Scientist: An isoleucine in a loop sits at the heart of this site, on a bacterial DUF1874 domain-containing protein. The target's sequence is: MEKSLPIAILNGAIITAEGEYSCRTISLEEAKQLVRSASNIISAVGHQATAEILTDLLETEVTLNRIDFQQETGQQALVFKLNSRPPEGVVLSRKEIEELGYQFQLLSKHL

The starting design, a 63-residue minibinder, is: SEYRFRVERVYDDNGKYYYAVYLMEDGNSYRQLIYEYDEDDDEYEYYYFDENGDYIYVERYRF

The predicted pose of the binder on its target:
């Protein structure tokens, strides 16, 4: 492939493309390194509060971009998951995010 | 550790569909969950099943 696909950033594992995937949990430091080393990223984060959380955590701008993301074969996605669903419309502080707990997963599409 | 799964769309006779996720283990697979978009609440609803096909619980996700 002449160009590498962008790394997608997702809030939750919302998968709308049929295929075969693999997924593994990665640390915050691994997530930051993945984003920092990527030539391009694409946000599929549809809420401003989540985009701000991710910008803070990843130390890289994650923009609001409410799209119906379709992962392509060979594309990686960084999935952010809060351990519990936050109240609608509420912006969580860094402390509140840490209290809820969160994880990052690397989602890869193989077919 | 890393796990593998397959995602398929499942259509009814009217062209409506939901997604099915099959967890793949050592050449075997089972339907771990299905999910569909709820237009009224603007969110996805995920229904989880055990290896026997019995329903366990539901989760809701937004973009």
């Amino acid at each position: 492939m002449e160009k590498s696909l962008p790394i997608a950033i997702l809030n939750g594992a919302i998968i709308t493309a049929e295929g075969e995937y693999s997924c593994r949990t990665i640390s915050l430091e691994e997530a930051k390194q993945l984003v920092r080393s990527a030539s391009n990223i694409i946000s599929a984060v549809g809420h401003q509060a989540t985009a701000e959380i991710l910008t803070d955590l990843l130390e890289t701008e994650v923009t609001l971009n409410r799209i119906d993301f379709q992962q392509e074969t060979g594309q990686q996605a960084l999935v952010f998951k809060l351990n519990s669903r936050p109240p609608e419309g509420v912006v969580l502080s860094r402390k509140e995010i840490e209290e809820l707990g969160y994880q990052f997963q690397l989602l890869s599409k193989h077919l | 550790s890393e796990y593998r799964f397959r995602v398929e769309r499942v259509y009814d006779d009217n062209g409506k569909y939901y997604y099915a996720v099959y967890l793949m283990e050592d050449g075997n697979s089972y339907r771990q969950l299905i999910y569909e978009y709820d237009e009224d609440d603007d969110e996805y609803e995920y229904y989880y099943f055990d290896e026997n096909g019995d329903y366990i619980y539901v989760e809701r996700y937004r973009f």

How do the two meet?

Colleague: All structures and binding effects here are computed, not measured. That isoleucine is the target's Ile15, contacted by binder Phe5, Val7 and Tyr35. The binder's first strand pairs backbone to backbone with target Gly19, Tyr21 and Cys23. Binder Asp42 and Glu43 form salt bridges with target Arg66 and Arg85, respectively.

Scientist: What does F63P do in the first round?

Colleague: It is predicted to be harmless, with no real gain, so the starting design remains the working design. At the binder's C-terminus, Phe63 lies against target Ile14 and Arg66, and its backbone hydrogen-bonds to Asn11. Proline keeps Arg66, gives up Ile14 and bonds to His47 instead of Asn11, apparently an even trade.

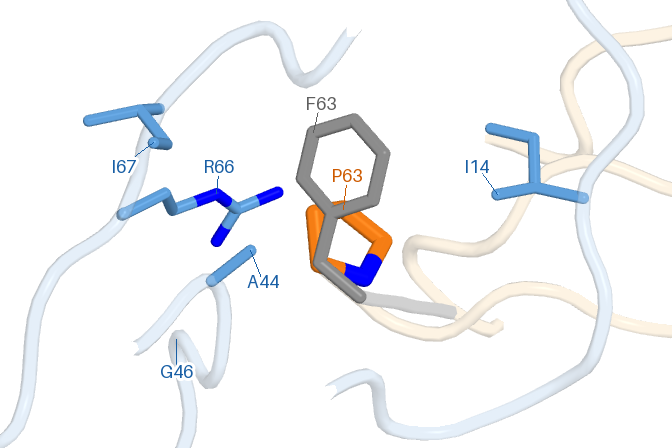
F63P near target Ile14, Gly46 and Arg66, with the old side chain gray, the new one orange and target residues blue. In every panel, a dashed line is a polar contact in that particular model; the text counts only contacts that most of the models share.

Scientist: What about Y3L together with S29P?

Colleague: The modelled interface improves, and both enter the working design. In the first strand, Leu3 keeps the backbone bond to target Cys23 but loses tyrosine's packing there. Loop position 29 has no steady target contact either way. Elsewhere, binder Met24 reaches target Glu20, Tyr46 replaces Tyr44 against target Ile14, and Glu59 pairs with target Lys81. Proline may stiffen the loop, but neither mutation can be credited alone.

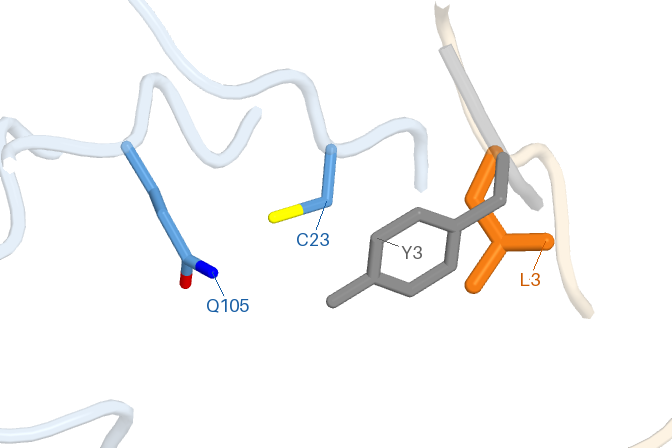
Y3L beside target Cys23 and Gln105.

Scientist: And F63P on this background?

Colleague: Here it is expected to reduce affinity sharply, so it is dropped. Phe63's backbone bonds to target His47, whereas proline only grazes that area. Binder Arg9 also loses its hydrogen bond to the backbone of target Thr16, suggesting a disturbance beyond the tail.

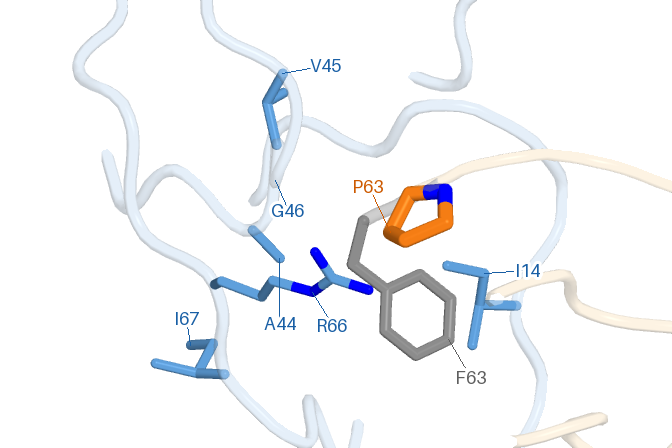
F63P with target Ile14, Gly46 and Arg66.

Scientist: How does E59R fare in the fifth strand?

Colleague: It is expected to hurt, and glutamate stays. Reversing the charge removes the salt bridge to target Lys81, which would probably repel an arginine. The binder shifts, and its bridges to target Arg66 and Arg85 go too.

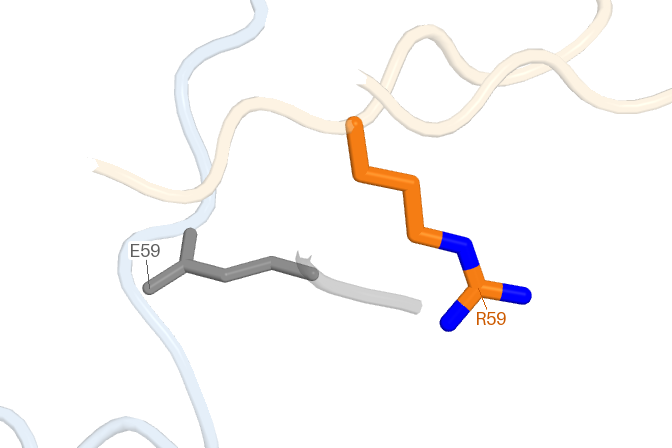
E59R, with the old binder laid onto the new pose and no target residue near enough to draw.

Scientist: What comes of S1D, at the N-terminus?

Colleague: The modelled interface deteriorates badly, so Ser1 is kept. Serine and aspartate both merely brush target Cys23 and Arg24, so local contacts don't explain it. The losses lie farther off, including the binder's bonds from Arg9 to target Thr16 and from Phe63 to target His47.

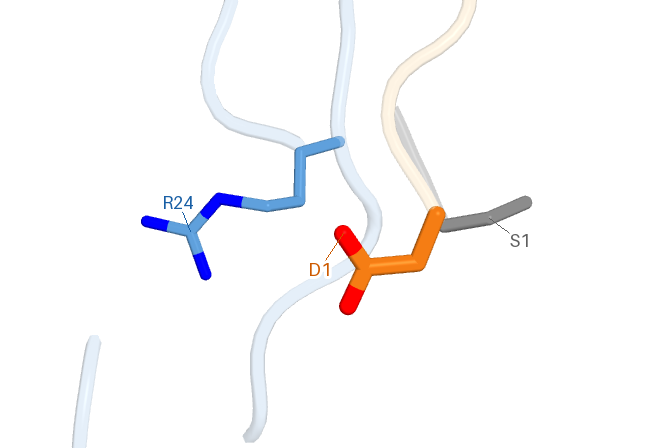
S1D beside target Arg24.

Scientist: The next round combines F5L and F49Y. What happens?

Colleague: The pair is predicted to be harmful and is set aside. Leu5 keeps the first strand's backbone bond to target Tyr21 but loses the ring's packing against Ile15 and Tyr21. Position 49, in the fourth strand, makes no lasting target contact with either ring. I suspect position 5, though this round cannot separate them.

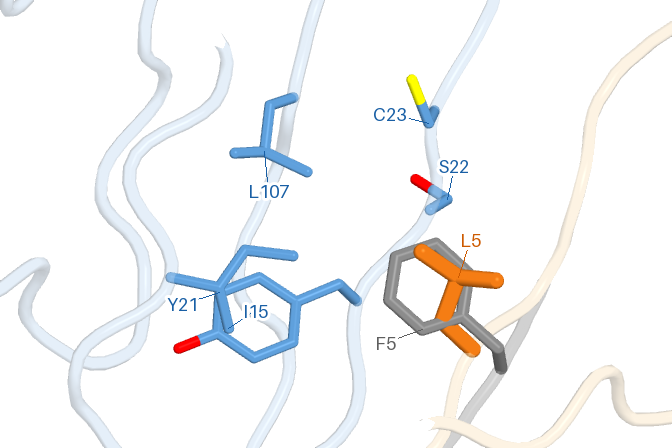
F5L among target Ile15, Tyr21 and Leu107.

Scientist: What about R6L, one step along the first strand?

Colleague: It is expected to hurt considerably, so arginine stays. Both side chains rest against target Glu20, but leucine puts a greasy group beside that acid where a positive one was, plausibly a poorer match. Binder Arg9 again loses its bond to target Thr16.

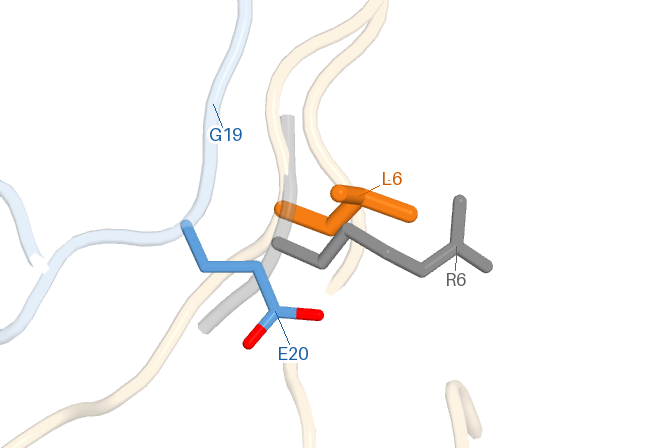
R6L next to target Gly19 and Glu20.

Scientist: And F5L by itself?

Colleague: That is expected to reduce affinity, and Phe5 remains. This time leucine keeps both its backbone bond and its packing with target Tyr21, yet still misses Ile15. Since both Leu5 variants lose Ile15, the larger ring seems needed to span these hydrophobic residues.

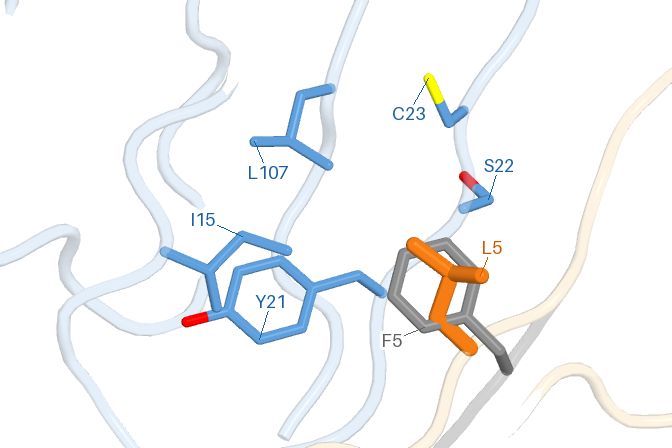
F5L with target Ile15, Tyr21 and Leu107.

Scientist: What does L33F do in the third strand?

Colleague: It is predicted to be helpful and joins the working design. Leu33 has no steady contact with the target, while phenylalanine reaches Ile15. Binder Tyr46 also settles against Ile15, and Tyr61 against target Ala13. The ring probably buries more of this hydrophobic loop.

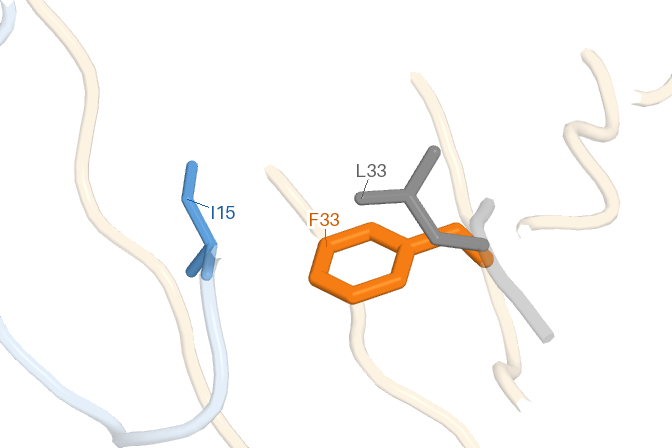
L33F beside target Ile15.

Scientist: How about R4K with E43D?

Colleague: The modelled interface deteriorates markedly, and neither is kept. In the first strand, arginine and lysine alike only skim target Tyr21 and Ser22. In the fourth, Asp43 loses glutamate's salt bridge to target Arg85, perhaps because it is shorter. The binder moves, and its Phe5 leaves target Ile15. Either mutation could be responsible.

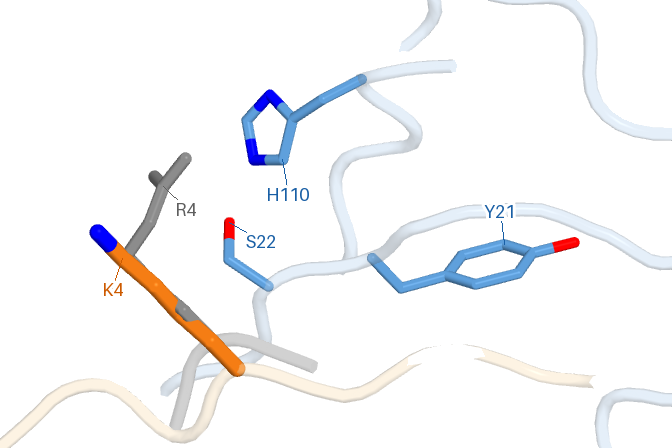
R4K near target Tyr21, Ser22 and His110.

Scientist: What happens with R62A, in the tail?

Colleague: It is predicted to be harmless but no better, so the working design stands. Arg62 touches target His47, bonds through its backbone to Asn11 and pairs with Glu88, but also sits near the like-charged Arg85. Alanine keeps only the His47 contact. Losing an attraction and a repulsion together may roughly cancel out.

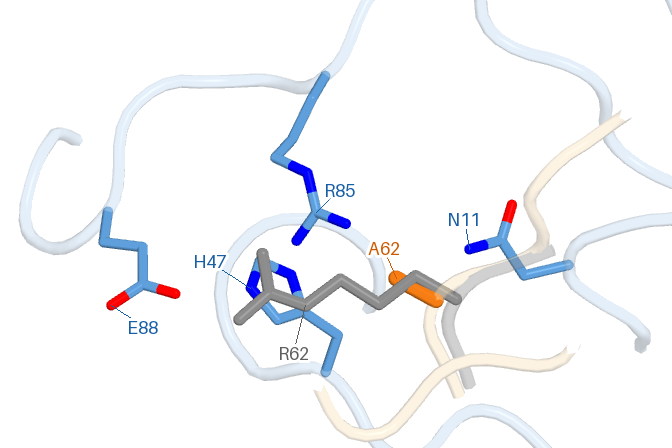
R62A among target Asn11, His47, Arg85 and Glu88.

Scientist: And R62K?

Colleague: Lysine is expected to reduce affinity greatly and is discarded. It keeps the contacts with target Asn11 and His47 and stays near Arg85, but lacks the Glu88 bridge. Alanine lacks it too, so the trouble may be repulsion left uncompensated. Binder Phe5 and Tyr19 also lose their holds on target Ile15 and Thr16.

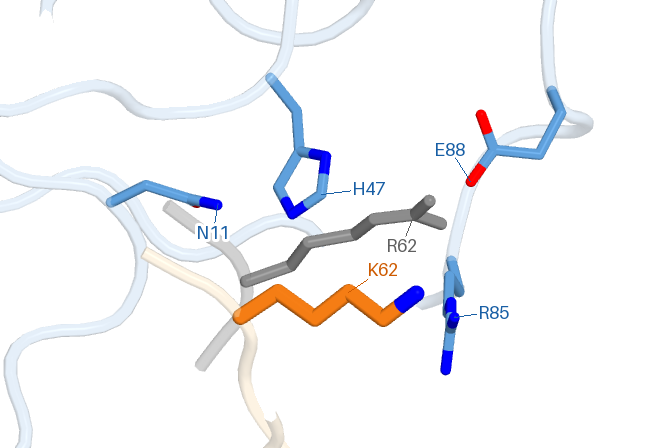
R62K among target Asn11, His47, Arg85 and Glu88.

Scientist: What does Y46L do in the fourth strand?

Colleague: It is predicted to be very harmful, so Tyr46 stays. Tyrosine covers target Ile14 and Ile15 and hydrogen-bonds to the Ile15 backbone. Leucine, shorter and without a hydroxyl, keeps none of this. Binder Phe33 comes off Ile15 too, and although Tyr35 moves in, that apparently cannot compensate.

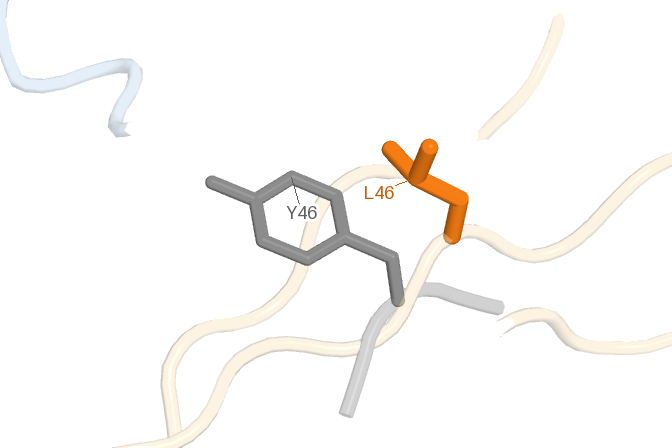
Y46L, with the old binder overlaid on the new pose and no target residue close enough to show.

Scientist: And Y44H, on the same strand?

Colleague: The modelled interface deteriorates severely, and tyrosine is retained. In the working design, Tyr44 is back against target Ile14, and the smaller, more polar histidine makes no steady contact. Binder Tyr46 slips from target Ile15 to Ala13, and Glu43 loses target Arg85, so Tyr44 may also help position its neighbours.

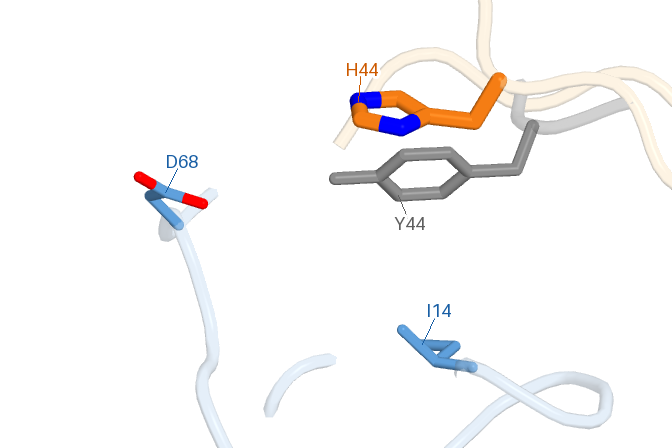
Y44H near target Ile14 and Asp68.

Scientist: What follows from D42M, also in that strand?

Colleague: A large drop in affinity is expected, so the mutation is left out. Asp42 touches target His47 and forms a salt bridge with Arg66. Methionine still touches Arg66 but offers no charge, which probably removes an anchor. The binder shifts, and its Phe5 loses target Ile15.

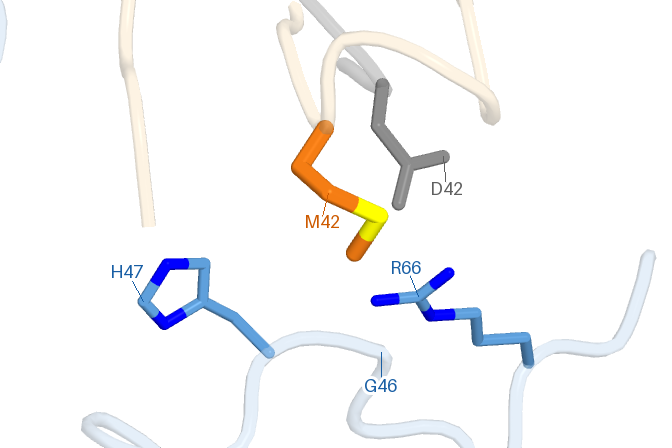
D42M with target Gly46, His47 and Arg66.

Scientist: What does F63P do now that Phe33 is present?

Colleague: It is expected to enhance affinity and is carried forward. Proline gives up phenylalanine's contact with target Ile14 and the backbone bonds to His47, but keeps the backbone bond to Gly46 and rests against Arg66. Binder Tyr37 gains a hydrogen bond to target Arg66, and Asp42 gains one to His47. Given the earlier rounds, proline's value seems to depend on how the surrounding interface sits.

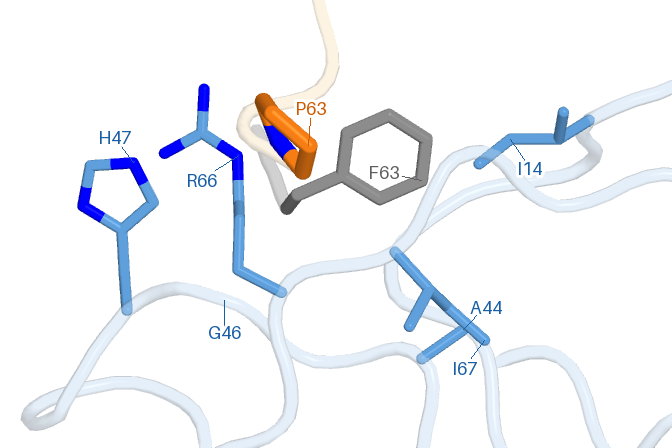
F63P among target Ile14, Gly46, His47 and Arg66.

Scientist: How does Y35Q fare in the third strand?

Colleague: It is expected to hurt badly, and Tyr35 stays. The ring lies against target Thr16, whereas glutamine touches Ile15 and hydrogen-bonds to its backbone. Binder Tyr46 loses its own bond to that backbone and its contact with target Ile14, so the new bond may come at a better partner's expense.

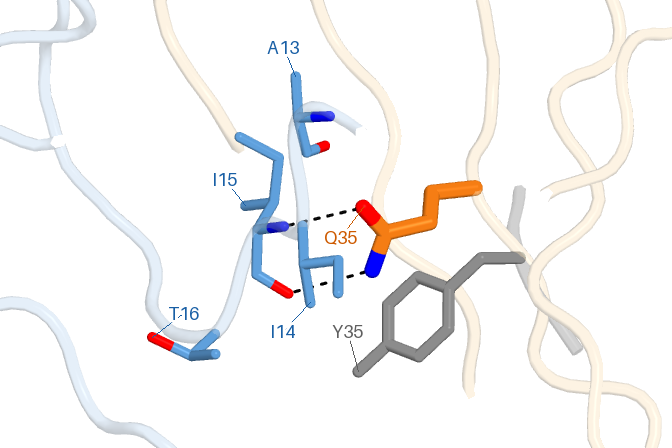
Y35Q beside target Ala13, Ile14, Ile15 and Thr16.

Scientist: Which design comes out best overall?

Colleague: The one carrying Y3L, S29P, L33F and F63P. It is predicted to bind far better than the start, with a confidently modelled interface. Its sequence is: SELRFRVERVYDDNGKYYYAVYLMEDGNPYRQFIYEYDEDDDEYEYYYFDENGDYIYVERYRP

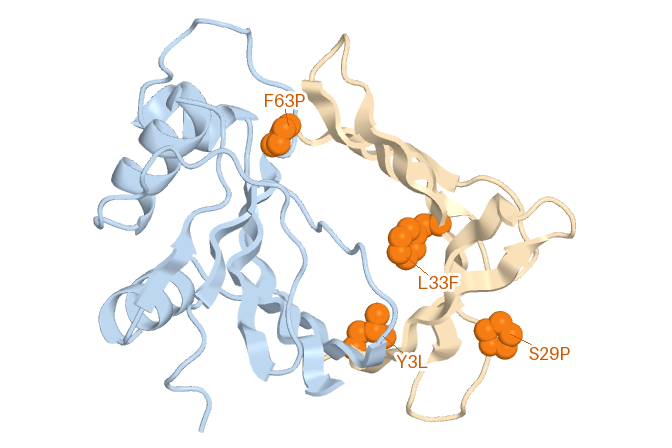
The final complex, with the target pale blue, the binder pale orange and side chains that differ from the start as orange spheres.

Scientist: So what does this target want from a binder?

Colleague: The predictions favor a strand paired with target Gly19, Tyr21 and Cys23, and aromatic cover for the loop from Ile14 to Thr16. On the binder, that means phenylalanine at 5 and 33 and tyrosine at 35, 44 and 46, with Arg9 and Tyr19 bonding to the target's Thr16 backbone. Around that core they favor matched charges: binder Asp42 for target Arg66, Glu59 for Lys81, Arg6 beside Glu20 and, less certainly, Glu43 for Arg85. Leu3 and Pro29 are favored as a pair, and Pro63 only once Phe33 is present too. Position 62 accepts arginine or alanine.

The predictions argue against shrinking the rings around target Ile14 and Ile15, removing or reversing the charges at binder positions 6, 42 and 59, and placing lysine at 62 or aspartate at 1.